Side-chain replacements in a minibinder against the Blackberry virus Y Fe2OG dioxygenase domain

The surface covered by this binder was a largely hydrophobic patch of β-sheet on the Fe2OG dioxygenase domain of the Blackberry virus Y genome polyprotein. The 65-residue minibinder paired its first strand with a strand near the domain's N-terminus and laid its first helix across the sheet. All structures and binding effects described here were computed, not measured.

Target sequence: KYNTALVQVYDGTRDLPYHKDDEPCYDITNNPIRTVNVTGTGDLCISKDKRRLYETIPMTSGTVITFPATMQENFYHAVRNPSAGRISITFRNQI

Starting binder: MIYVLEARFEEEGGRIRLKVYRRREPFDPETRRELVALLVAVLRRYFDAEDIEVEEITAEEARRQ

Folding the sequences together gives this model.
Amino acid sequence: KYNTALVQVYDGTRDLPYHKDDEPCYDITNNPIRTVNVTGTGDLCISKDKRRLYETIPMTSGTVITFPATMQENFYHAVRNPSAGRISITFRNQI
Amino acid sequence: MIYVLEARFEEEGGRIRLKVYRRREPFDPETRRELVALLVAVLRRYFDAEDIEVEEITAEEARRQ
Repeated sequence: KYNTALVQVYDGTRDLPYHKDDEPCYDITNNPIRTVNVTGTGDLCISKDKRRLYETIPMTSGTVITFPATMQENFYHAVRNPSAGRISITFRNQI
Repeated sequence: MIYVLEARFEEEGGRIRLKVYRRREPFDPETRRELVALLVAVLRRYFDAEDIEVEEITAEEARRQ
């Protein structure tokens, strides 16, 4: 169940640095954050410490990523090598 | 990041109402319309939403809600 969407258009000039989506205004436990990579490409990079790469998930058009609360607790994520004009839509449940 | 569009939505009896607003990006009505259409398409494809009503609001109106 989701009640917000964030549409982002990226110019591809900068990577998205390692971060978490764990703000207290979102219910990520019962409604994990879900991102649709609508157009463009990028590498979703997962790390425990923002330094060592744990996993890379390539994103293409139509890729859907669900970020469980345990992932937000234990890992950071980044986007590297984004294509120019990449568009993502992120769905959240705002309390 | 070049453009950010935010929407809040709720389902009422199989109908989804979208309240869309732009936070900080320069105004470009054509680009805004295209991104709203893209959001609607994604909602239809991934959320099986068939009846979607779009309302464009200001950032000030969004803060009051």

Backbone hydrogen bonds joined the binder's strand to target Asn3, Ala5, Val7 and Val9, while its helix covered target residues including Val7, Val36, Ile89 and Phe91. Each mutant was built from, and compared with, the best design so far, called the baseline.

Mutant 1. The predicted effect of L39Y with L43F on affinity was strongly detrimental. On the binder's helix, Leu39 had rested against target Ala5, Val7, Ile89 and Phe91. Tyrosine hydrogen-bonded to the backbone of Ala5 and Val7 but lost Phe91, while binder Phe43 kept Phe91 and added Ala5. Binder Leu35 and Leu38 both lost contacts, suggesting that the added bulk displaced the helix. Neither replacement was kept.

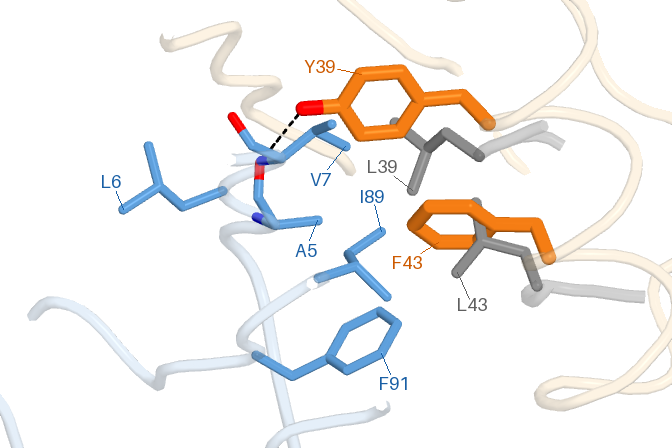
L39Y and L43F, with old side chains in gray, new ones in orange, and target Ala5, Leu6, Val7, Ile89 and Phe91 in blue. Throughout, dashed lines are the polar contacts of just the one model drawn; some don't hold up in repeat predictions, and the text doesn't count them.

Mutant 2. Swapped into the baseline, F47W did not appreciably alter predicted binding. Tryptophan at this helix position met target Tyr2 and Phe91 just as phenylalanine had, so the larger ring apparently offered nothing extra. The binder kept Phe47.

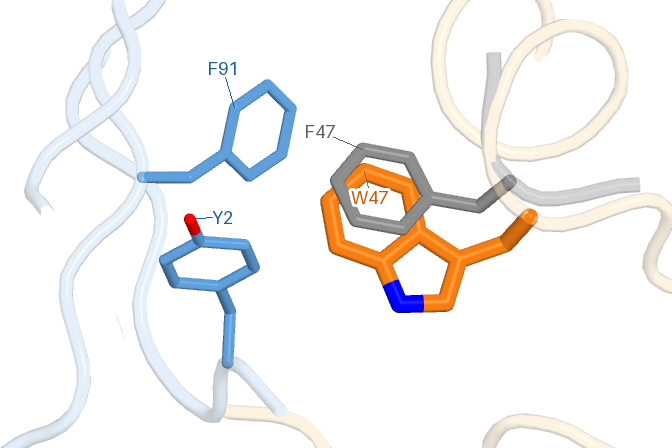
F47W beside target Tyr2 and Phe91.

Mutant 3. Binding was modelled for Y3F, which neither helped nor hurt. This strand residue lost its side-chain contact with target Val9 but kept the backbone hydrogen bond to it, probably the more important link. The baseline was unchanged.

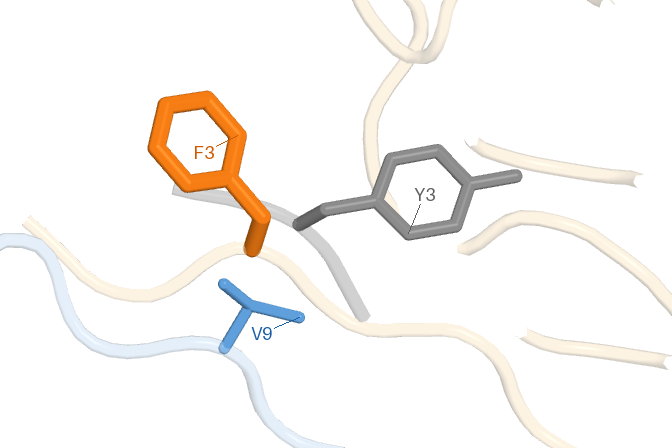
Y3F beside target Val9.

Mutant 4. Given Y46I, binding was expected to be essentially unaltered. Tyrosine on the helix had lain against target Val36 and Val64, whereas isoleucine only grazed target Arg34 and Val36. The ring's packing therefore seemed dispensable, though tyrosine stayed in the baseline.

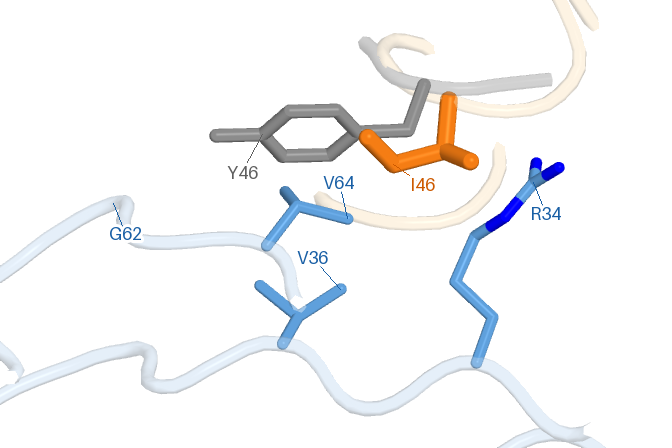
Y46I with target Arg34, Val36, Gly62 and Val64.

Mutant 5. The A7G mutant seemed, in the predictions, to bind more strongly than the baseline. Alanine and glycine made the same backbone hydrogen bond from the binder's strand to target Ala5, so the contacts did not explain the gain. Removing the methyl group may have eased a tight fit. A7G was carried forward.

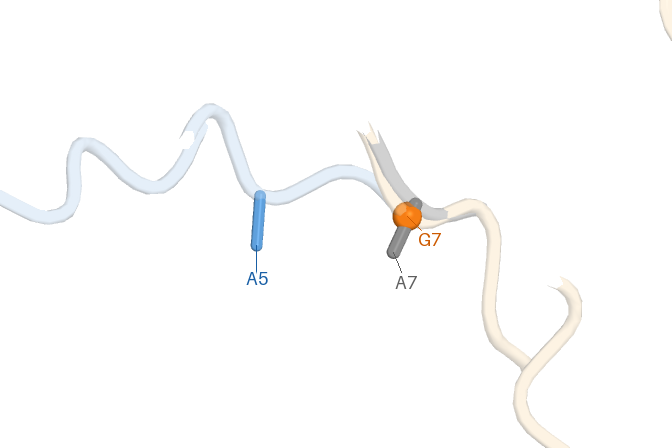
A7G beside target Ala5.

Mutant 6. The computed effect of Y3L on affinity was negligible. Leucine preserved both the backbone hydrogen bond and the side-chain contact with target Val9, suggesting that this strand position had no need of an aromatic ring. The replacement was not adopted.

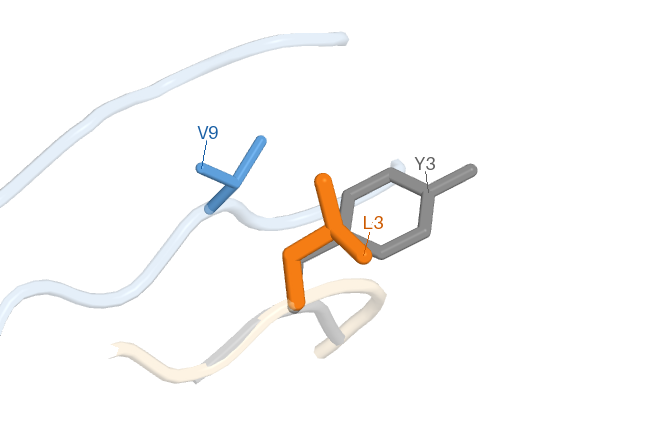
Y3L beside target Val9.

Mutant 7. Introduced into the baseline together, Y3E and L39V severely impaired predicted binding. Glutamate kept only the backbone hydrogen bond to target Val9. Binder Leu39 had nestled against target Ala5, Val7 and Ile89, but the shorter valine scarcely reached the latter two, and binder Leu43 lost target Phe91. Because position 3 had tolerated other replacements, L39V was the likelier cause, although neither was tested alone. Both were dropped.

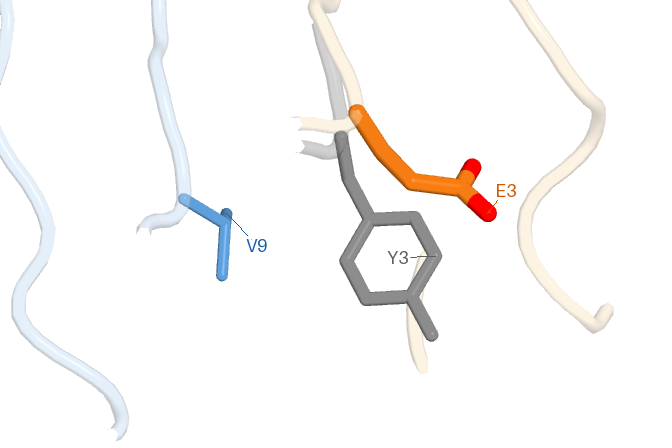
Y3E beside target Val9.

Mutant 8. Binding was computed for L39K, which hurt it greatly. The binder could no longer be placed reliably on the target, leaving no new contacts to interpret. Leucine had faced target Ala5, Val7 and Ile89, a nonpolar site where burying a charge would probably be costly. Leucine stayed.

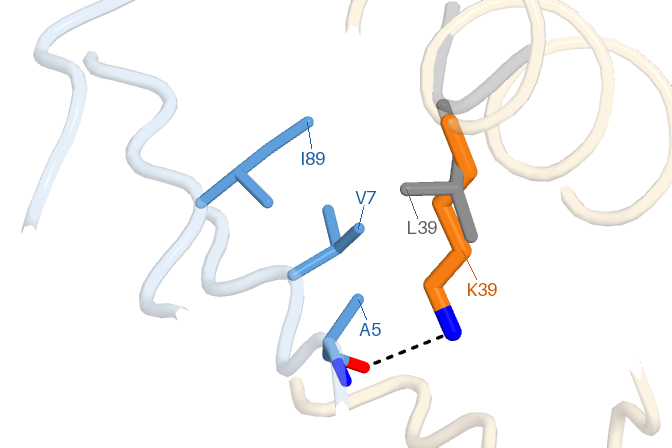
L39K with target Ala5, Val7 and Ile89.

Mutant 9. Given L39I, binding was expected to be sharply diminished. Isoleucine retained target Val7 but lost Ala5 and Ile89, and binder Leu43 again parted from target Phe91. Isoleucine matches leucine in size but branches closer to the backbone, so this site appeared to select for shape as well as hydrophobicity. The mutant was discarded.

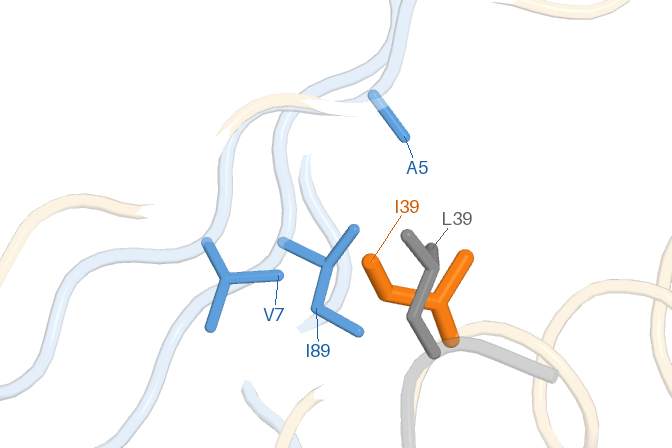
L39I with target Ala5, Val7 and Ile89.

Mutant 10. The F47K mutant appeared, as modelled, to bind less strongly than the baseline. Phenylalanine had sat against the rings of target Tyr2 and Phe91, whereas lysine merely brushed target Lys1 and Tyr2. A new contact between binder Val4 and target Gln8 apparently could not repay the lost aromatic packing. Phenylalanine was retained.

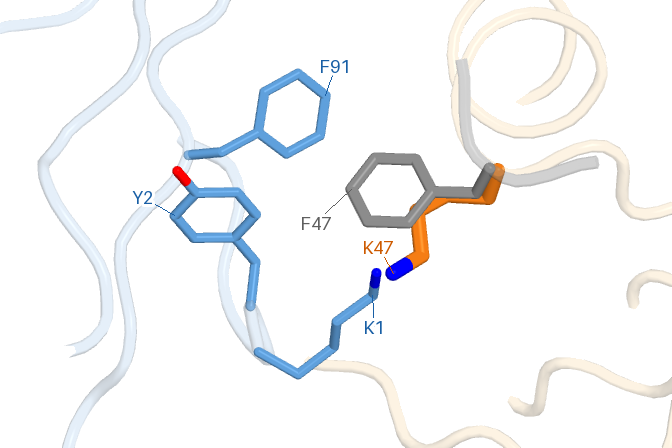
F47K with target Lys1, Tyr2 and Phe91.

Mutant 11. The predicted effect of G7V on affinity was detrimental. The backbone hydrogen bond to target Ala5 persisted, and binder Phe9 and Val42 even gained contacts with target Ala5 and Val36, respectively. The contacts thus gave no clear reason, but glycine's advantage over both alanine and valine suggested limited room here. Glycine remained.

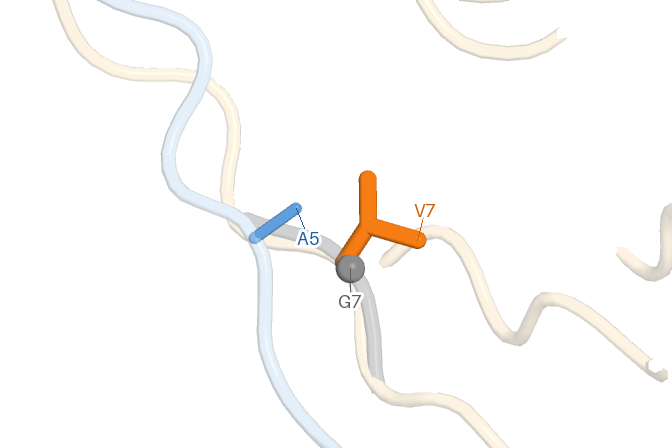
G7V beside target Ala5.

Mutant 12. Swapped into the baseline, R32F boosted predicted binding. Neither arginine nor phenylalanine at this helix position touched the target consistently, leaving the gain unexplained by contacts. An indirect effect on the binder's own packing was one possibility. R32F joined A7G in the baseline.

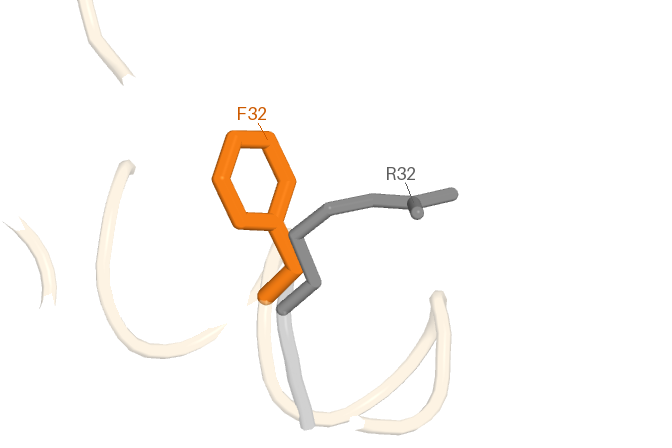
R32F, with no target residue near enough to be drawn.

Mutant 13. Binding was modelled for V36T with Y46Q, a pair that helped it. On the binder's helix, position 36 made no lasting target contact before or after. At position 46, glutamine exchanged tyrosine's contact with target Val64 for packing against target Val36 and a hydrogen bond to target Arg34, a natural partner for an amide oxygen. Binder Leu39 also lost a contact with target Phe91. Neither replacement could be credited alone, and both were carried forward.

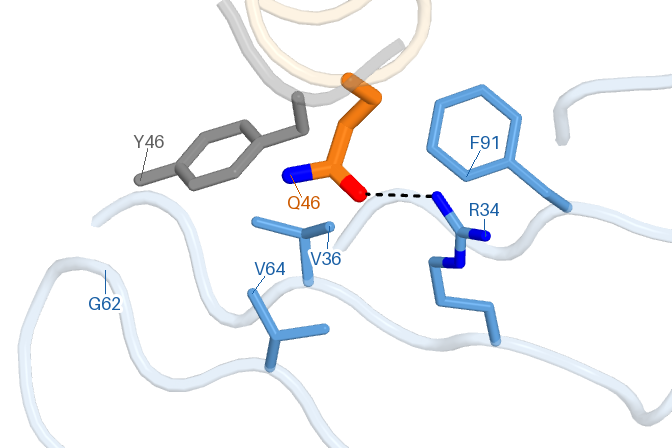
Y46Q with target Arg34, Val36, Val64 and Phe91.

Mutant 14. Given E6M and R8F, binding was expected to stay about the same. On the strand, methionine kept glutamate's contact with target Leu6 and added target Thr4. Phenylalanine settled against Thr4, where arginine had only skimmed target Asn3 and Thr4, while binder Val4 lost target Gln8. The extra hydrophobic contact seemed to bring no net benefit, and the pair was set aside.

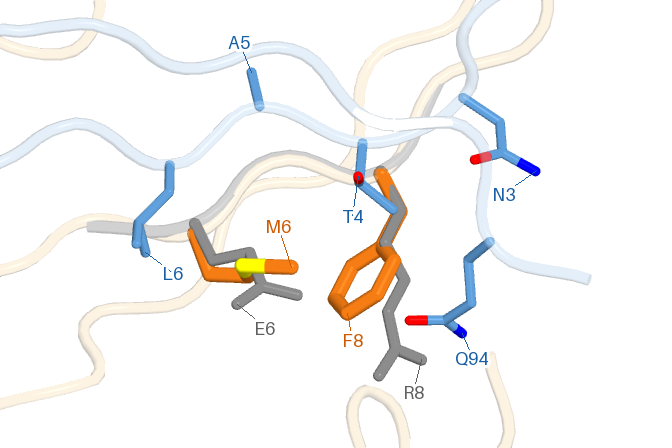
E6M and R8F with target Asn3, Thr4, Ala5 and Leu6.

Mutant 15. The V4F mutant seemed, by computation, to bind more weakly than the baseline. Valine had fitted against target Leu6 and Gln8, but phenylalanine made only glancing contact with target Leu6, Val7 and Gln8. A compact, β-branched side chain probably suited this strand position better, and valine stayed.

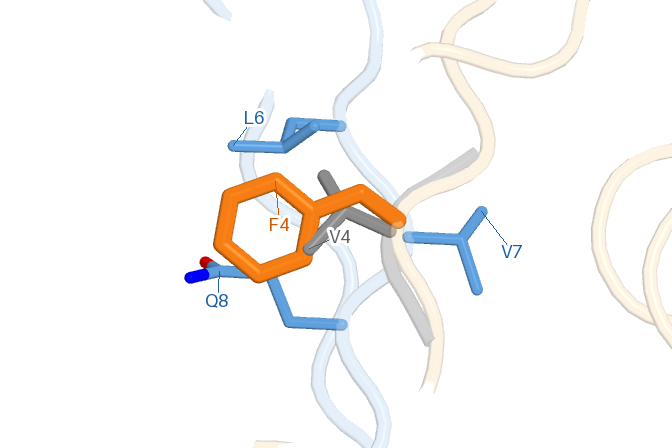
V4F with target Leu6, Val7 and Gln8.

Mutant 16. The expected effect of F9D on affinity was severely detrimental. From the binder's strand, Phe9 had engaged target Tyr2, Asn3, Thr4 and Phe91. Aspartate held only Asn3, through packing and the existing backbone hydrogen bond. Farther away, binder Met1 lost target Tyr10, and binder Ile2 lost target Asp11 and its hydrogen bond to target Val9. The ring may therefore have anchored the whole strand, and it was retained.

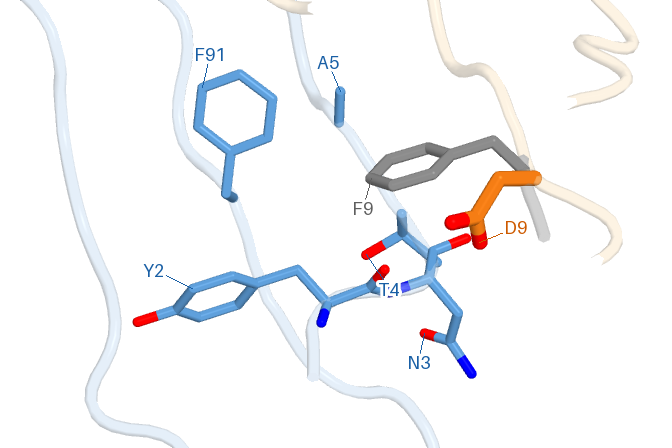
F9D with target Tyr2, Asn3, Thr4 and Phe91.

Mutant 17. Placed in the baseline, Q46D made little difference to predicted binding. The shorter aspartate lost the hydrogen bond to target Arg34 and hardly reached target Val36, while binder Leu39 regained target Phe91. That hydrogen bond thus appeared inessential, a caution against assuming it explained the gain in mutant 13. Glutamine was kept.

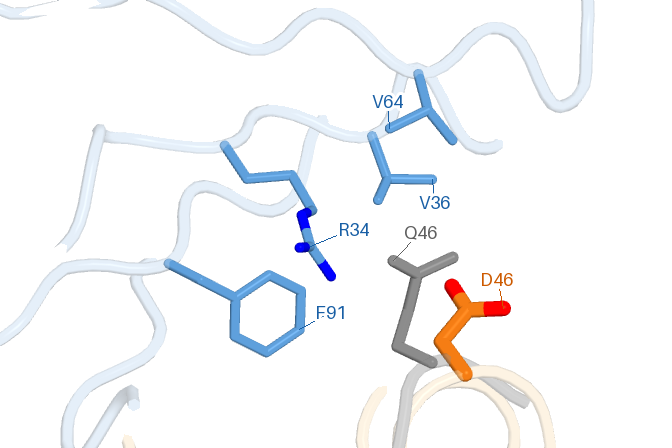
Q46D with target Arg34, Val36, Val64 and Phe91.

The best design overall combined A7G, R32F, V36T and Y46Q. It was predicted to bind far better than the starting binder, and its interface was modelled with confidence.

Final binder: MIYVLEGRFEEEGGRIRLKVYRRREPFDPETFRELTALLVAVLRRQFDAEDIEVEEITAEEARRQ

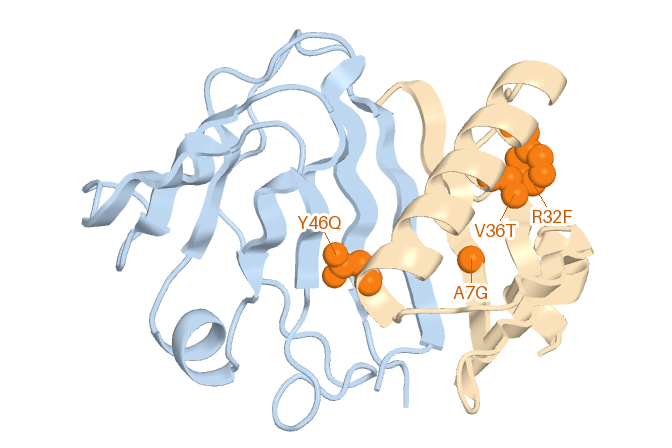
The final complex, with the target in pale blue, the binder in pale orange and the side chains that differ from the start as orange spheres.

For this target, the predictions favored a binder strand paired with the backbone from target Asn3 to Val9, backed by a hydrophobic helix face formed by binder Leu35, Leu38, Leu39, Val42 and Leu43. They favored leucine in particular at binder position 39, and aromatic rings at positions 9 and 47 against target Tyr2 and Phe91. Along the binder's strand, glycine did best at position 7 and valine outdid phenylalanine at position 4. Phenylalanine at binder position 32 and the pairing of threonine at 36 with glutamine at 46 were also preferred, for less certain reasons, while positions 3 and 46 accepted varied side chains. The replacements to avoid, by these predictions, were those that added bulk at binder positions 4 or 7, changed leucine's shape at 39, or put a charge at 9, 39 or 47.